# Designing a nanobody against a RelE/StbE family toxin

Target, a bacterial RelE/StbE family addiction module toxin: MENKVYHLRYLPIFEQDLISTASYITNVLKNEDAALRLVDDVEAAIMERLNNPVAFEPYVSAKKRDYPYYRIYVRNYVIYYVVIDDVMEVRRLLYGARDTDKHL

Starting binder, a nanobody numbered sequentially along its chain: QLQLVETGGGLVKPGGSLRLSCVVSGFSIILGLNAWVRQAPGKELEWVSSIIAILGKTYYEDSVKGRFTISTDNAKNTLYLQMSSLKPEDTAVYYCARRSYVPDRLEYWGQGTQVTVSS

Predicted structure:
Amino acid sequence: MENKVYHLRYLPIFEQDLISTASYITNVLKNEDAALRLVDDVEAAIMERLNNPVAFEPYVSAKKRDYPYYRIYVRNYVIYYVVIDDVMEVRRLLYGARDTDKHL
Amino acid sequence: QLQLVETGGGLVKPGGSLRLSCVVSGFSIILGLNAWVRQAPGKELEWVSSIIAILGKTYYEDSVKGRFTISTDNAKNTLYLQMSSLKPEDTAVYYCARRSYVPDRLEYWGQGTQVTVSS
Repeated sequence: MENKVYHLRYLPIFEQDLISTASYITNVLKNEDAALRLVDDVEAAIMERLNNPVAFEPYVSAKKRDYPYYRIYVRNYVIYYVVIDDVMEVRRLLYGARDTDKHL
Repeated sequence: QLQLVETGGGLVKPGGSLRLSCVVSGFSIILGLNAWVRQAPGKELEWVSSIIAILGKTYYEDSVKGRFTISTDNAKNTLYLQMSSLKPEDTAVYYCARRSYVPDRLEYWGQGTQVTVSS
């Protein structure tokens, strides 16, 4: 059985999403521990998905795109990524109730 | 395949300055706690400084406060330690290291860079 090795790439906008989320939880909700636990949970979920990022159902959207989007659910957040050759490119972290197509 | 590679060590006179760099690949530097740890000859490992890049928070061991500055360049995925007012007792191998935020042990280490402070 042949296992393909995938490599991570984080888009700057994803990093901004995560920084904004951690900052909100820390500074507005006054809960730094929860912010740091979320970051750890996000990283852990991404690293687990990296083992086989294409083994999951793509996100279906009315919007036409060059690559299918995939989702990782972490608490009330959804991480969106695409796979380009052997690269798992992590693109967004969005709160789950938001209009996904508008923000992708 | 996380890698951490330190550079910038060397020989410097007391009172001098050095900047250490640690280039991180495989992970984003904002996704964990990043630290500098040193080991002087015949001594145990000593934590020097940490940064929580996602929150912009920095921490220093008492003996280096005011002399050392930890920082990051997130775009270059690089951790820095700016050392000034160096003393002979700062002589050590300096390692960059990182961990996830919740587990309280450093999980990944570089190979180290030698800093020697001598007349």

All structures and outcomes here are computational predictions, not measurements from an assay.

## CDR2 and CDR3 around the target's Val39

Q: Could you check whether I54V gives the target a stronger predicted partner than the starting binder?

A: Yes, a stronger partner is predicted. In CDR2, Val54 rests against the target's Leu18, Ile19, Ala22 and Val39, just as Ile54 does, while the binder's Ile30 and Leu31 gain contact with Leu18. Valine is one carbon smaller, which may let CDR1 settle closer. This design becomes the template, the best so far and the base for further edits.

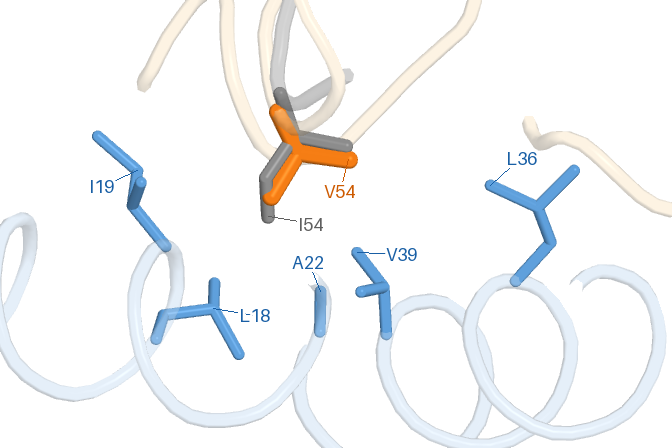
I54V, with the old side chain in gray, the new one in orange, and the target's Leu18, Ile19, Ala22, Leu36 and Val39 in blue. Here and below, any dashes link polar atoms that lie close in one sampled model; only those that persist from model to model count as bonds in the text.

Q: If Y101L goes into the binder, is the modelled complex more or less stable?

A: Less stable, so the template keeps Tyr101. Either residue at this CDR3 position lies against the target's Leu36, Val39 and Asp40 and makes a backbone hydrogen bond to Asp40. The contacts do not explain the drop.

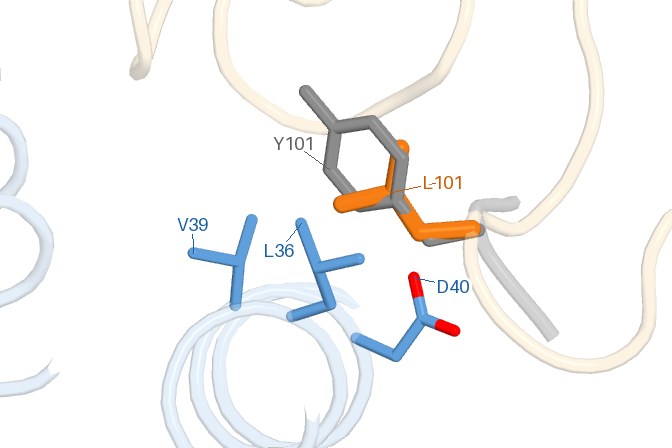
Y101L beside the target's Leu36, Val39 and Asp40.

## The loops facing the target's helices

Q: Are I30L and P103S together an upgrade over the template for predicted binding?

A: Yes, an upgrade, and both edits are carried forward. In CDR1, Leu30 keeps the isoleucine's contacts with the target's Glu15 and Ile19 but not Leu18, and the binder's Ser28 loses its hydrogen bond to Glu15. Position 103 in CDR3 has no lasting target contact as proline or serine. These changes do not account for the gain, and neither edit can take the credit alone.

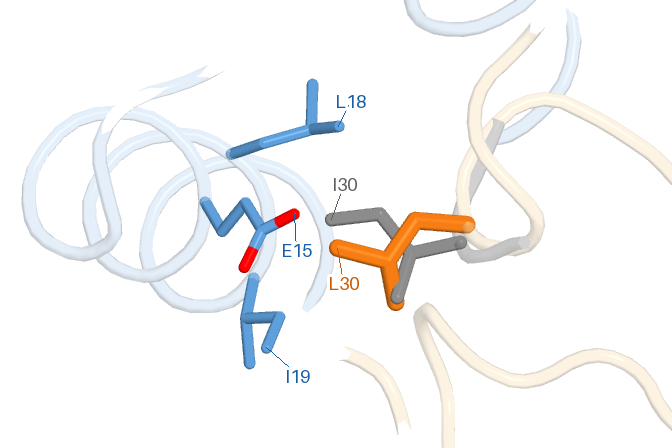
I30L with the target's Glu15, Leu18 and Ile19.

Q: Does I52F give the target a stronger predicted partner than the template?

A: No, a far weaker one is predicted. Ile52 in CDR2 leans on the target's Leu36, whereas Phe52 finds no consistent contact, and the binder's Val54 loses the target's Ala22. The ring is probably too bulky for this spot. Ile52 stays.

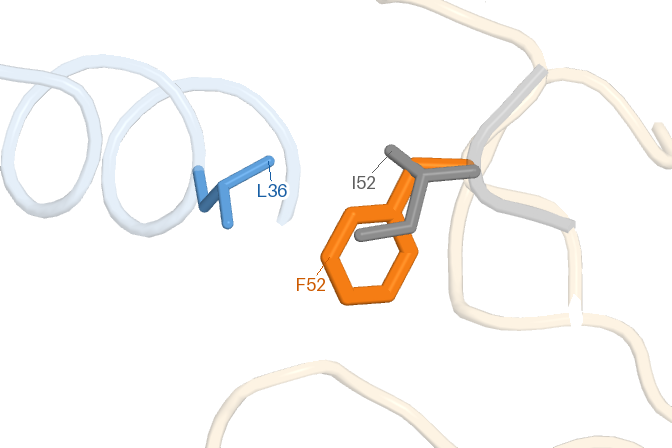
I52F near the target's Leu36.

Q: With L55N in the binder, is the complex expected to be more or less stable?

A: Much less stable, by the prediction. Leu55 in CDR2 nestles among the target's Ala22, Thr26, Glu32 and Leu36. With Asn55, the binder cannot be placed reliably, so there are no new contacts to compare. A polar amide is plausibly a poor substitute for leucine's nonpolar surface, and the template keeps Leu55.

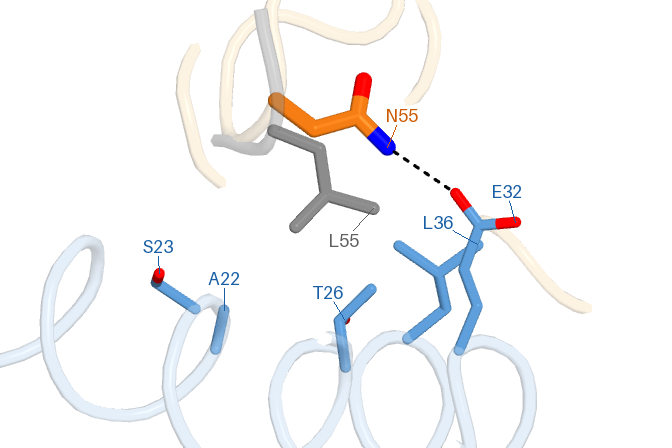
L55N with the target's Ala22, Ser23, Thr26, Glu32 and Leu36.

Q: Is L30V an upgrade for predicted binding?

A: No, it is a sideways move, and Leu30 stays. Leucine sits against the target's Glu15 and Ile19, while the shorter valine only grazes Glu15, Leu18, Ile19 and Val39. The binder's Ser28 regains its hydrogen bond to Glu15, which may offset the looser fit.

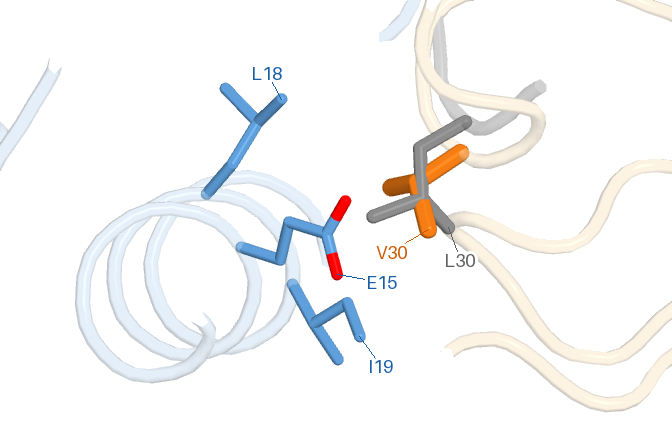
L30V beside the target's Glu15, Leu18 and Ile19.

Q: If G26I and V54L go in together, is the modelled complex more or less stable?

A: Far less stable, and neither edit is kept. In CDR1, Gly26 skims the target's Met47, and Ile26 only brushes Leu8, Tyr10 and Met47. Leu54 keeps the valine's partners, but the binder's Leu30 loses the target's Ile19, and its Ile52 loses the target's Leu36. Crowding at position 54 would fit the earlier benefit of trimming that side chain, though G26I may contribute.

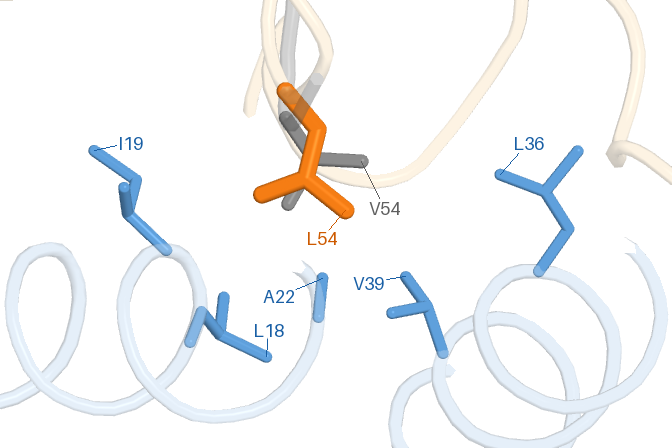
V54L among the target's Leu18, Ile19, Ala22, Leu36 and Val39.

Q: Could you check whether L31W with Y101I makes a stronger predicted partner for the target?

A: No, a much weaker one is predicted, so the template is unchanged. In the template, Leu31 of CDR1 meets the target's Tyr10, Leu18 and Glu43, and Tyr101 of CDR3 meets its Leu36, Val39 and Asp40. The edited binder has no dependable placement. Tryptophan may be too large, or isoleucine's branch near the backbone may disturb CDR3, but this design cannot separate the two.

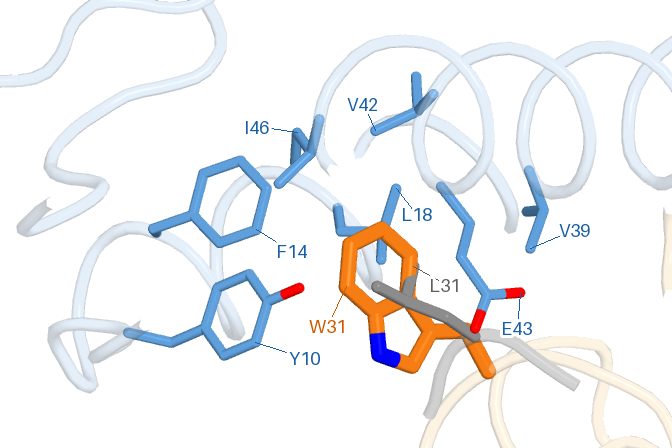
L31W with the target's Tyr10, Phe14, Leu18, Val39, Val42, Glu43 and Ile46.

## Around the target's Glu32 and Arg37

Q: For predicted binding, is L55V an upgrade over the template?

A: No, it is a large downgrade, and Leu55 stays. Where leucine reaches the target's Ala22, Thr26, Glu32 and Leu36, valine makes only glancing contact with Ala22 and Thr26. The binder's Lys57 settles against the target's Glu32, while its Val102 loses the target's Arg37. Nonpolar character alone seems insufficient at position 55, where leucine's length and shape probably matter too.

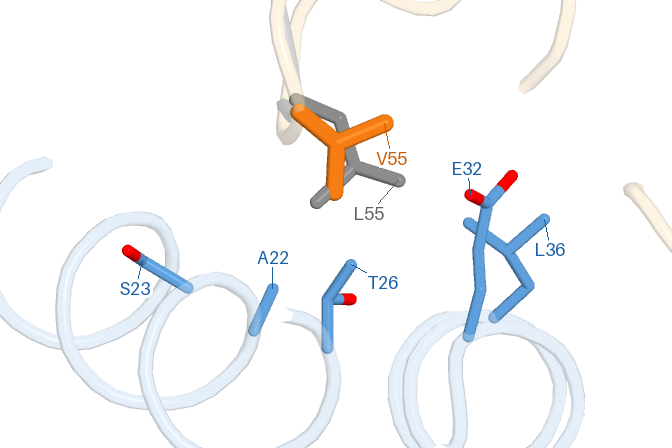
L55V near the target's Ala22, Ser23, Thr26, Glu32 and Leu36.

Q: Do K57I and Y101F together make the computed complex more or less stable?

A: Less stable, and both are set aside. Lys57 in CDR2 forms a salt bridge with the target's Glu32, which the uncharged Ile57 hardly reaches. Phe101 retains the tyrosine's contacts and backbone hydrogen bond, although the binder's Val102 loses the target's Arg37. The missing charge pair is a plausible cause, but removing the tyrosine hydroxyl could also matter.

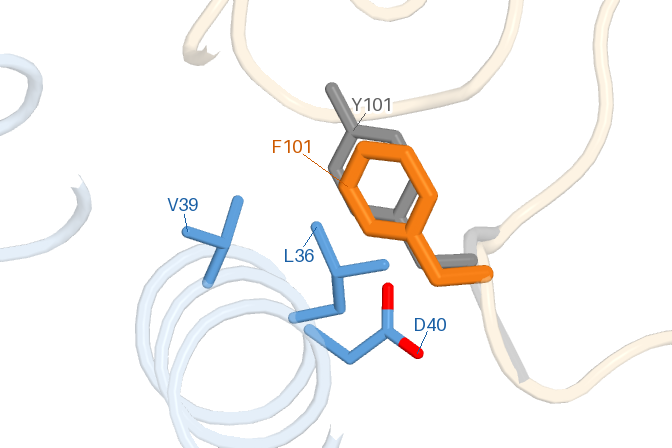
Y101F against the target's Leu36, Val39 and Asp40.

Q: Is V102Y expected to give the target a stronger partner?

A: No, an equivalent one is expected, so the template keeps Val102. In CDR3, valine rests on the target's Arg37 and Asp40. Tyrosine lies on Leu36 and Arg37, adds a hydrogen bond to the target's Asp33 and keeps the backbone bond to Asp40. The binder's Leu30 also picks up the target's Leu18. New contacts do not necessarily improve a design.

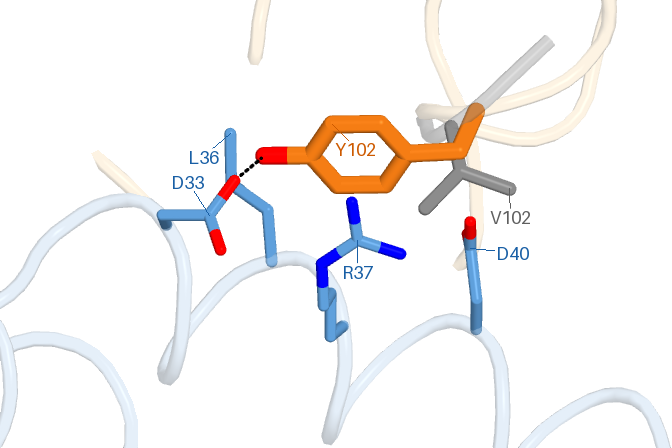
V102Y with the target's Asp33, Leu36, Arg37 and Asp40.

## CDR1 and the patch beside the target's Tyr10

Q: Is L31F an upgrade over the template for modelled binding?

A: Yes, it is an upgrade, and Phe31 joins the template. Leu31 touches the target's Tyr10, Leu18 and Glu43. Phenylalanine keeps these and extends to Phe14, Val39 and Val42. Its ring appears to fill a largely hydrophobic pocket between the target's strand and helices more completely than leucine does.

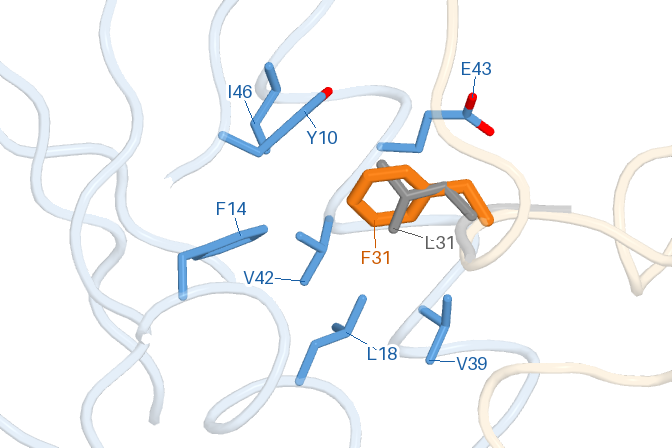
L31F among the target's Tyr10, Phe14, Leu18, Val39, Val42, Glu43 and Ile46.

Q: If L30G and F31L go into the binder, is the predicted complex more or less stable?

A: Far less stable, and neither is kept. The template's Leu30 covers the target's Glu15, Leu18 and Ile19, next to the pocket holding Phe31, but the edited binder yields no trustworthy arrangement. The previous template also has Leu31 and differs from this design only at position 30, which points to glycine as the reason placement fails. It removes a nonpolar side chain and may loosen the loop.

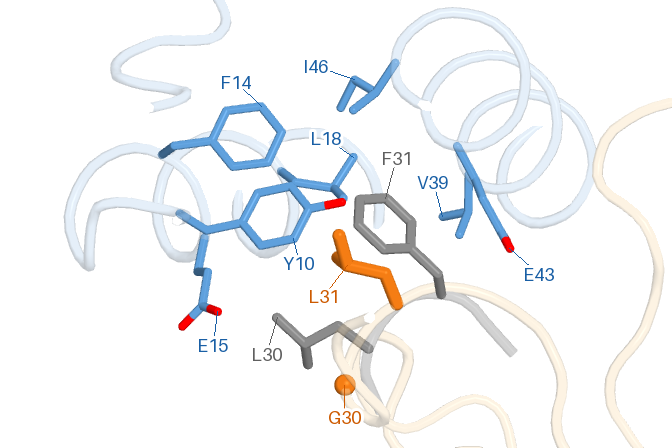
F31L and L30G with the target's Tyr10, Phe14, Glu15, Leu18, Val39, Glu43 and Ile46.

## Around the target's Glu15 and Asp40

Q: Could you check whether S28N with V102T gives the target a stronger predicted partner?

A: Yes, a stronger partner is predicted, and both edits enter the template. In CDR1, Asn28 stays against the target's Tyr10, as serine does, and adds a hydrogen bond to Glu15. Thr102 keeps the valine's contact with the target's Arg37 and its backbone bond to Asp40, trading packing against Asp40 for a further hydrogen bond. Both side chains are neutral donors suited to acidic partners, but their separate contributions are unknown.

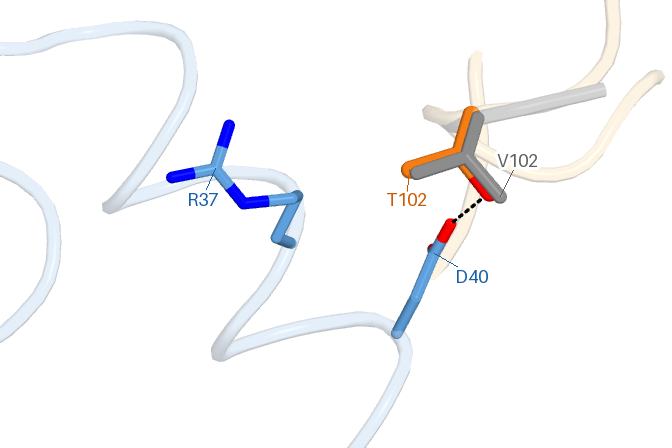
V102T beside the target's Arg37 and Asp40.

Q: If Y101L goes into this template, is the modelled complex more or less stable?

A: About equally stable, and Tyr101 stays. Leucine again preserves the contacts with the target's Leu36, Val39 and Asp40, including the backbone hydrogen bond. The binder's Val54 loses the target's Ala22, and its Leu55 loses Thr26 and Leu36. The same edit is harmful in an earlier template, so its effect seems to depend on the surrounding sequence, in a way the contacts do not explain.

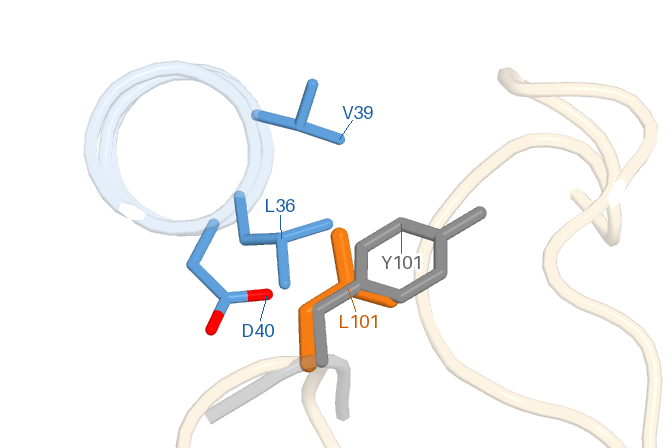
Y101L with the target's Leu36, Val39 and Asp40.

Q: Is S100R an upgrade for predicted binding?

A: No, it is a sideways move, so Ser100 remains. Serine and arginine at this CDR3 position both just brush the target's Asp40. No salt bridge appears, which may be why the added positive charge brings no benefit.

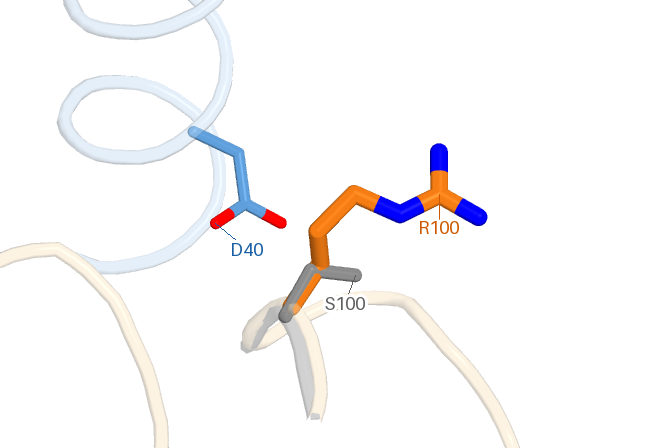
S100R near the target's Asp40.

Q: Does L30D make the binder a stronger predicted partner?

A: No, a far weaker one is predicted, and Leu30 stays. Leucine lies across the target's Glu15, Leu18 and Ile19, whereas with Asp30 the binder's position is uncertain. Aspartate would bring a negative charge beside Glu15 and onto nonpolar side chains, so repulsion and the cost of shedding water are likely reasons.

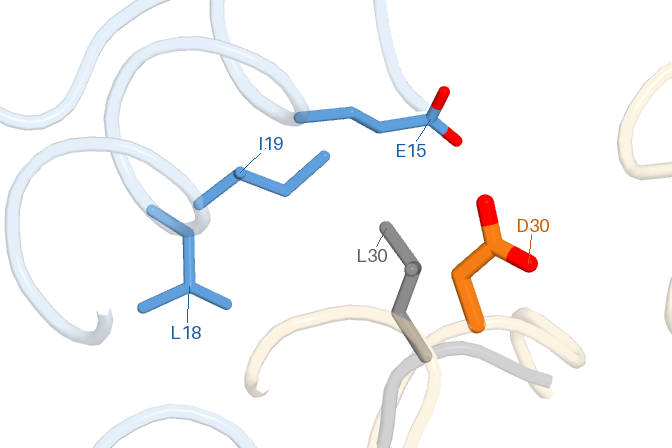
L30D with the target's Glu15, Leu18 and Ile19.

## The surface around the target's Leu18 and Ala22

Q: With F31L and L55F together, is the computed complex more or less stable?

A: Much less stable, and neither edit is kept. Leu31 gives up the ring's contacts with the target's Phe14 and Val42. Phe55 keeps the leucine's partners, but the binder's Ile52 loses the target's Leu36, and its Val54 loses Ala22 and Val39. A less filled pocket and a crowded CDR2 may both contribute.

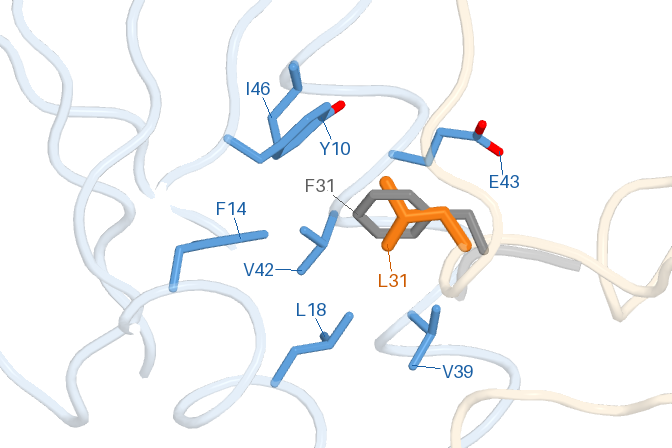
F31L among the target's Tyr10, Phe14, Leu18, Val39, Val42, Glu43 and Ile46.

Q: Is V54Y an upgrade over the template for predicted binding?

A: No, it is a downgrade, and Val54 stays. Tyrosine keeps the target's Ala22 and Val39 and reaches Leu36, but leaves Leu18 and Ile19. The binder's Leu55 loses the target's Thr26. Its Tyr101 swaps packing against the target's Val39 and Asp40 for Asp33 and Arg37, with a hydrogen bond to Asp33. The large ring seems to push the loops into a poorer fit.

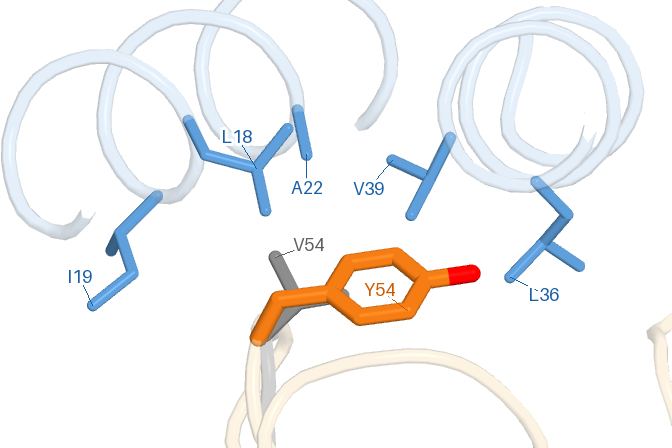
V54Y with the target's Leu18, Ile19, Ala22, Leu36 and Val39.

## The whole interface

The best design is the template reached with S28N and V102T, which also carries I30L, L31F, I54V and P103S. It is predicted to bind far better than the starting binder, and its interface is modelled with confidence.

Its sequence: QLQLVETGGGLVKPGGSLRLSCVVSGFNILFGLNAWVRQAPGKELEWVSSIIAVLGKTYYEDSVKGRFTISTDNAKNTLYLQMSSLKPEDTAVYYCARRSYTSDRLEYWGQGTQVTVSS

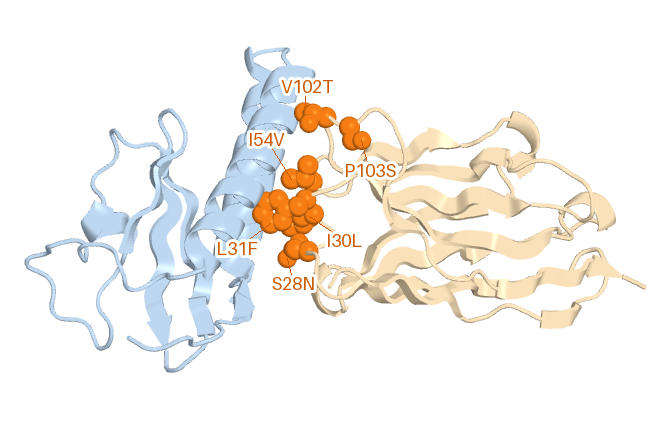
The final complex, with the target in pale blue, the binder in pale orange and the side chains that differ from the start as orange spheres.

## What this target wants from a binder

The predictions favor a closely fitted hydrophobic core built from CDR1 and CDR2. At binder position 31, they favor phenylalanine for the pocket lined by the target's Tyr10, Phe14, Leu18, Val39 and Val42. Position 30 suits an aliphatic side chain, with leucine and valine about equal. In CDR2, the preferred set is Ile52 against the target's Leu36, a small Val54 against its Leu18, Ile19, Ala22 and Val39, and Leu55 spanning its Ala22, Thr26, Glu32 and Leu36.

Around that core, the favored design meets the target's acidic residues with positive or hydrogen-bonding groups. The binder's Lys57 and Arg98 form salt bridges with the target's Glu32 and Glu43, respectively, although no edit tests Arg98. Its Asn28 and Thr102, favored as a pair, hydrogen-bond to the target's Glu15 and Asp40. The CDR3 backbone at positions 101 and 102 also holds Asp40, and tyrosine is the safest choice at 101, where leucine matches it in only one template.

The predictions argue against aromatic bulk at binder positions 52 and 54, a shorter or polar residue at 55, and aspartate or glycine at 30. Trp31, Leu54, Phe55 and Ile57 also call for caution in the binder, although each fares poorly in a design that carries a second edit.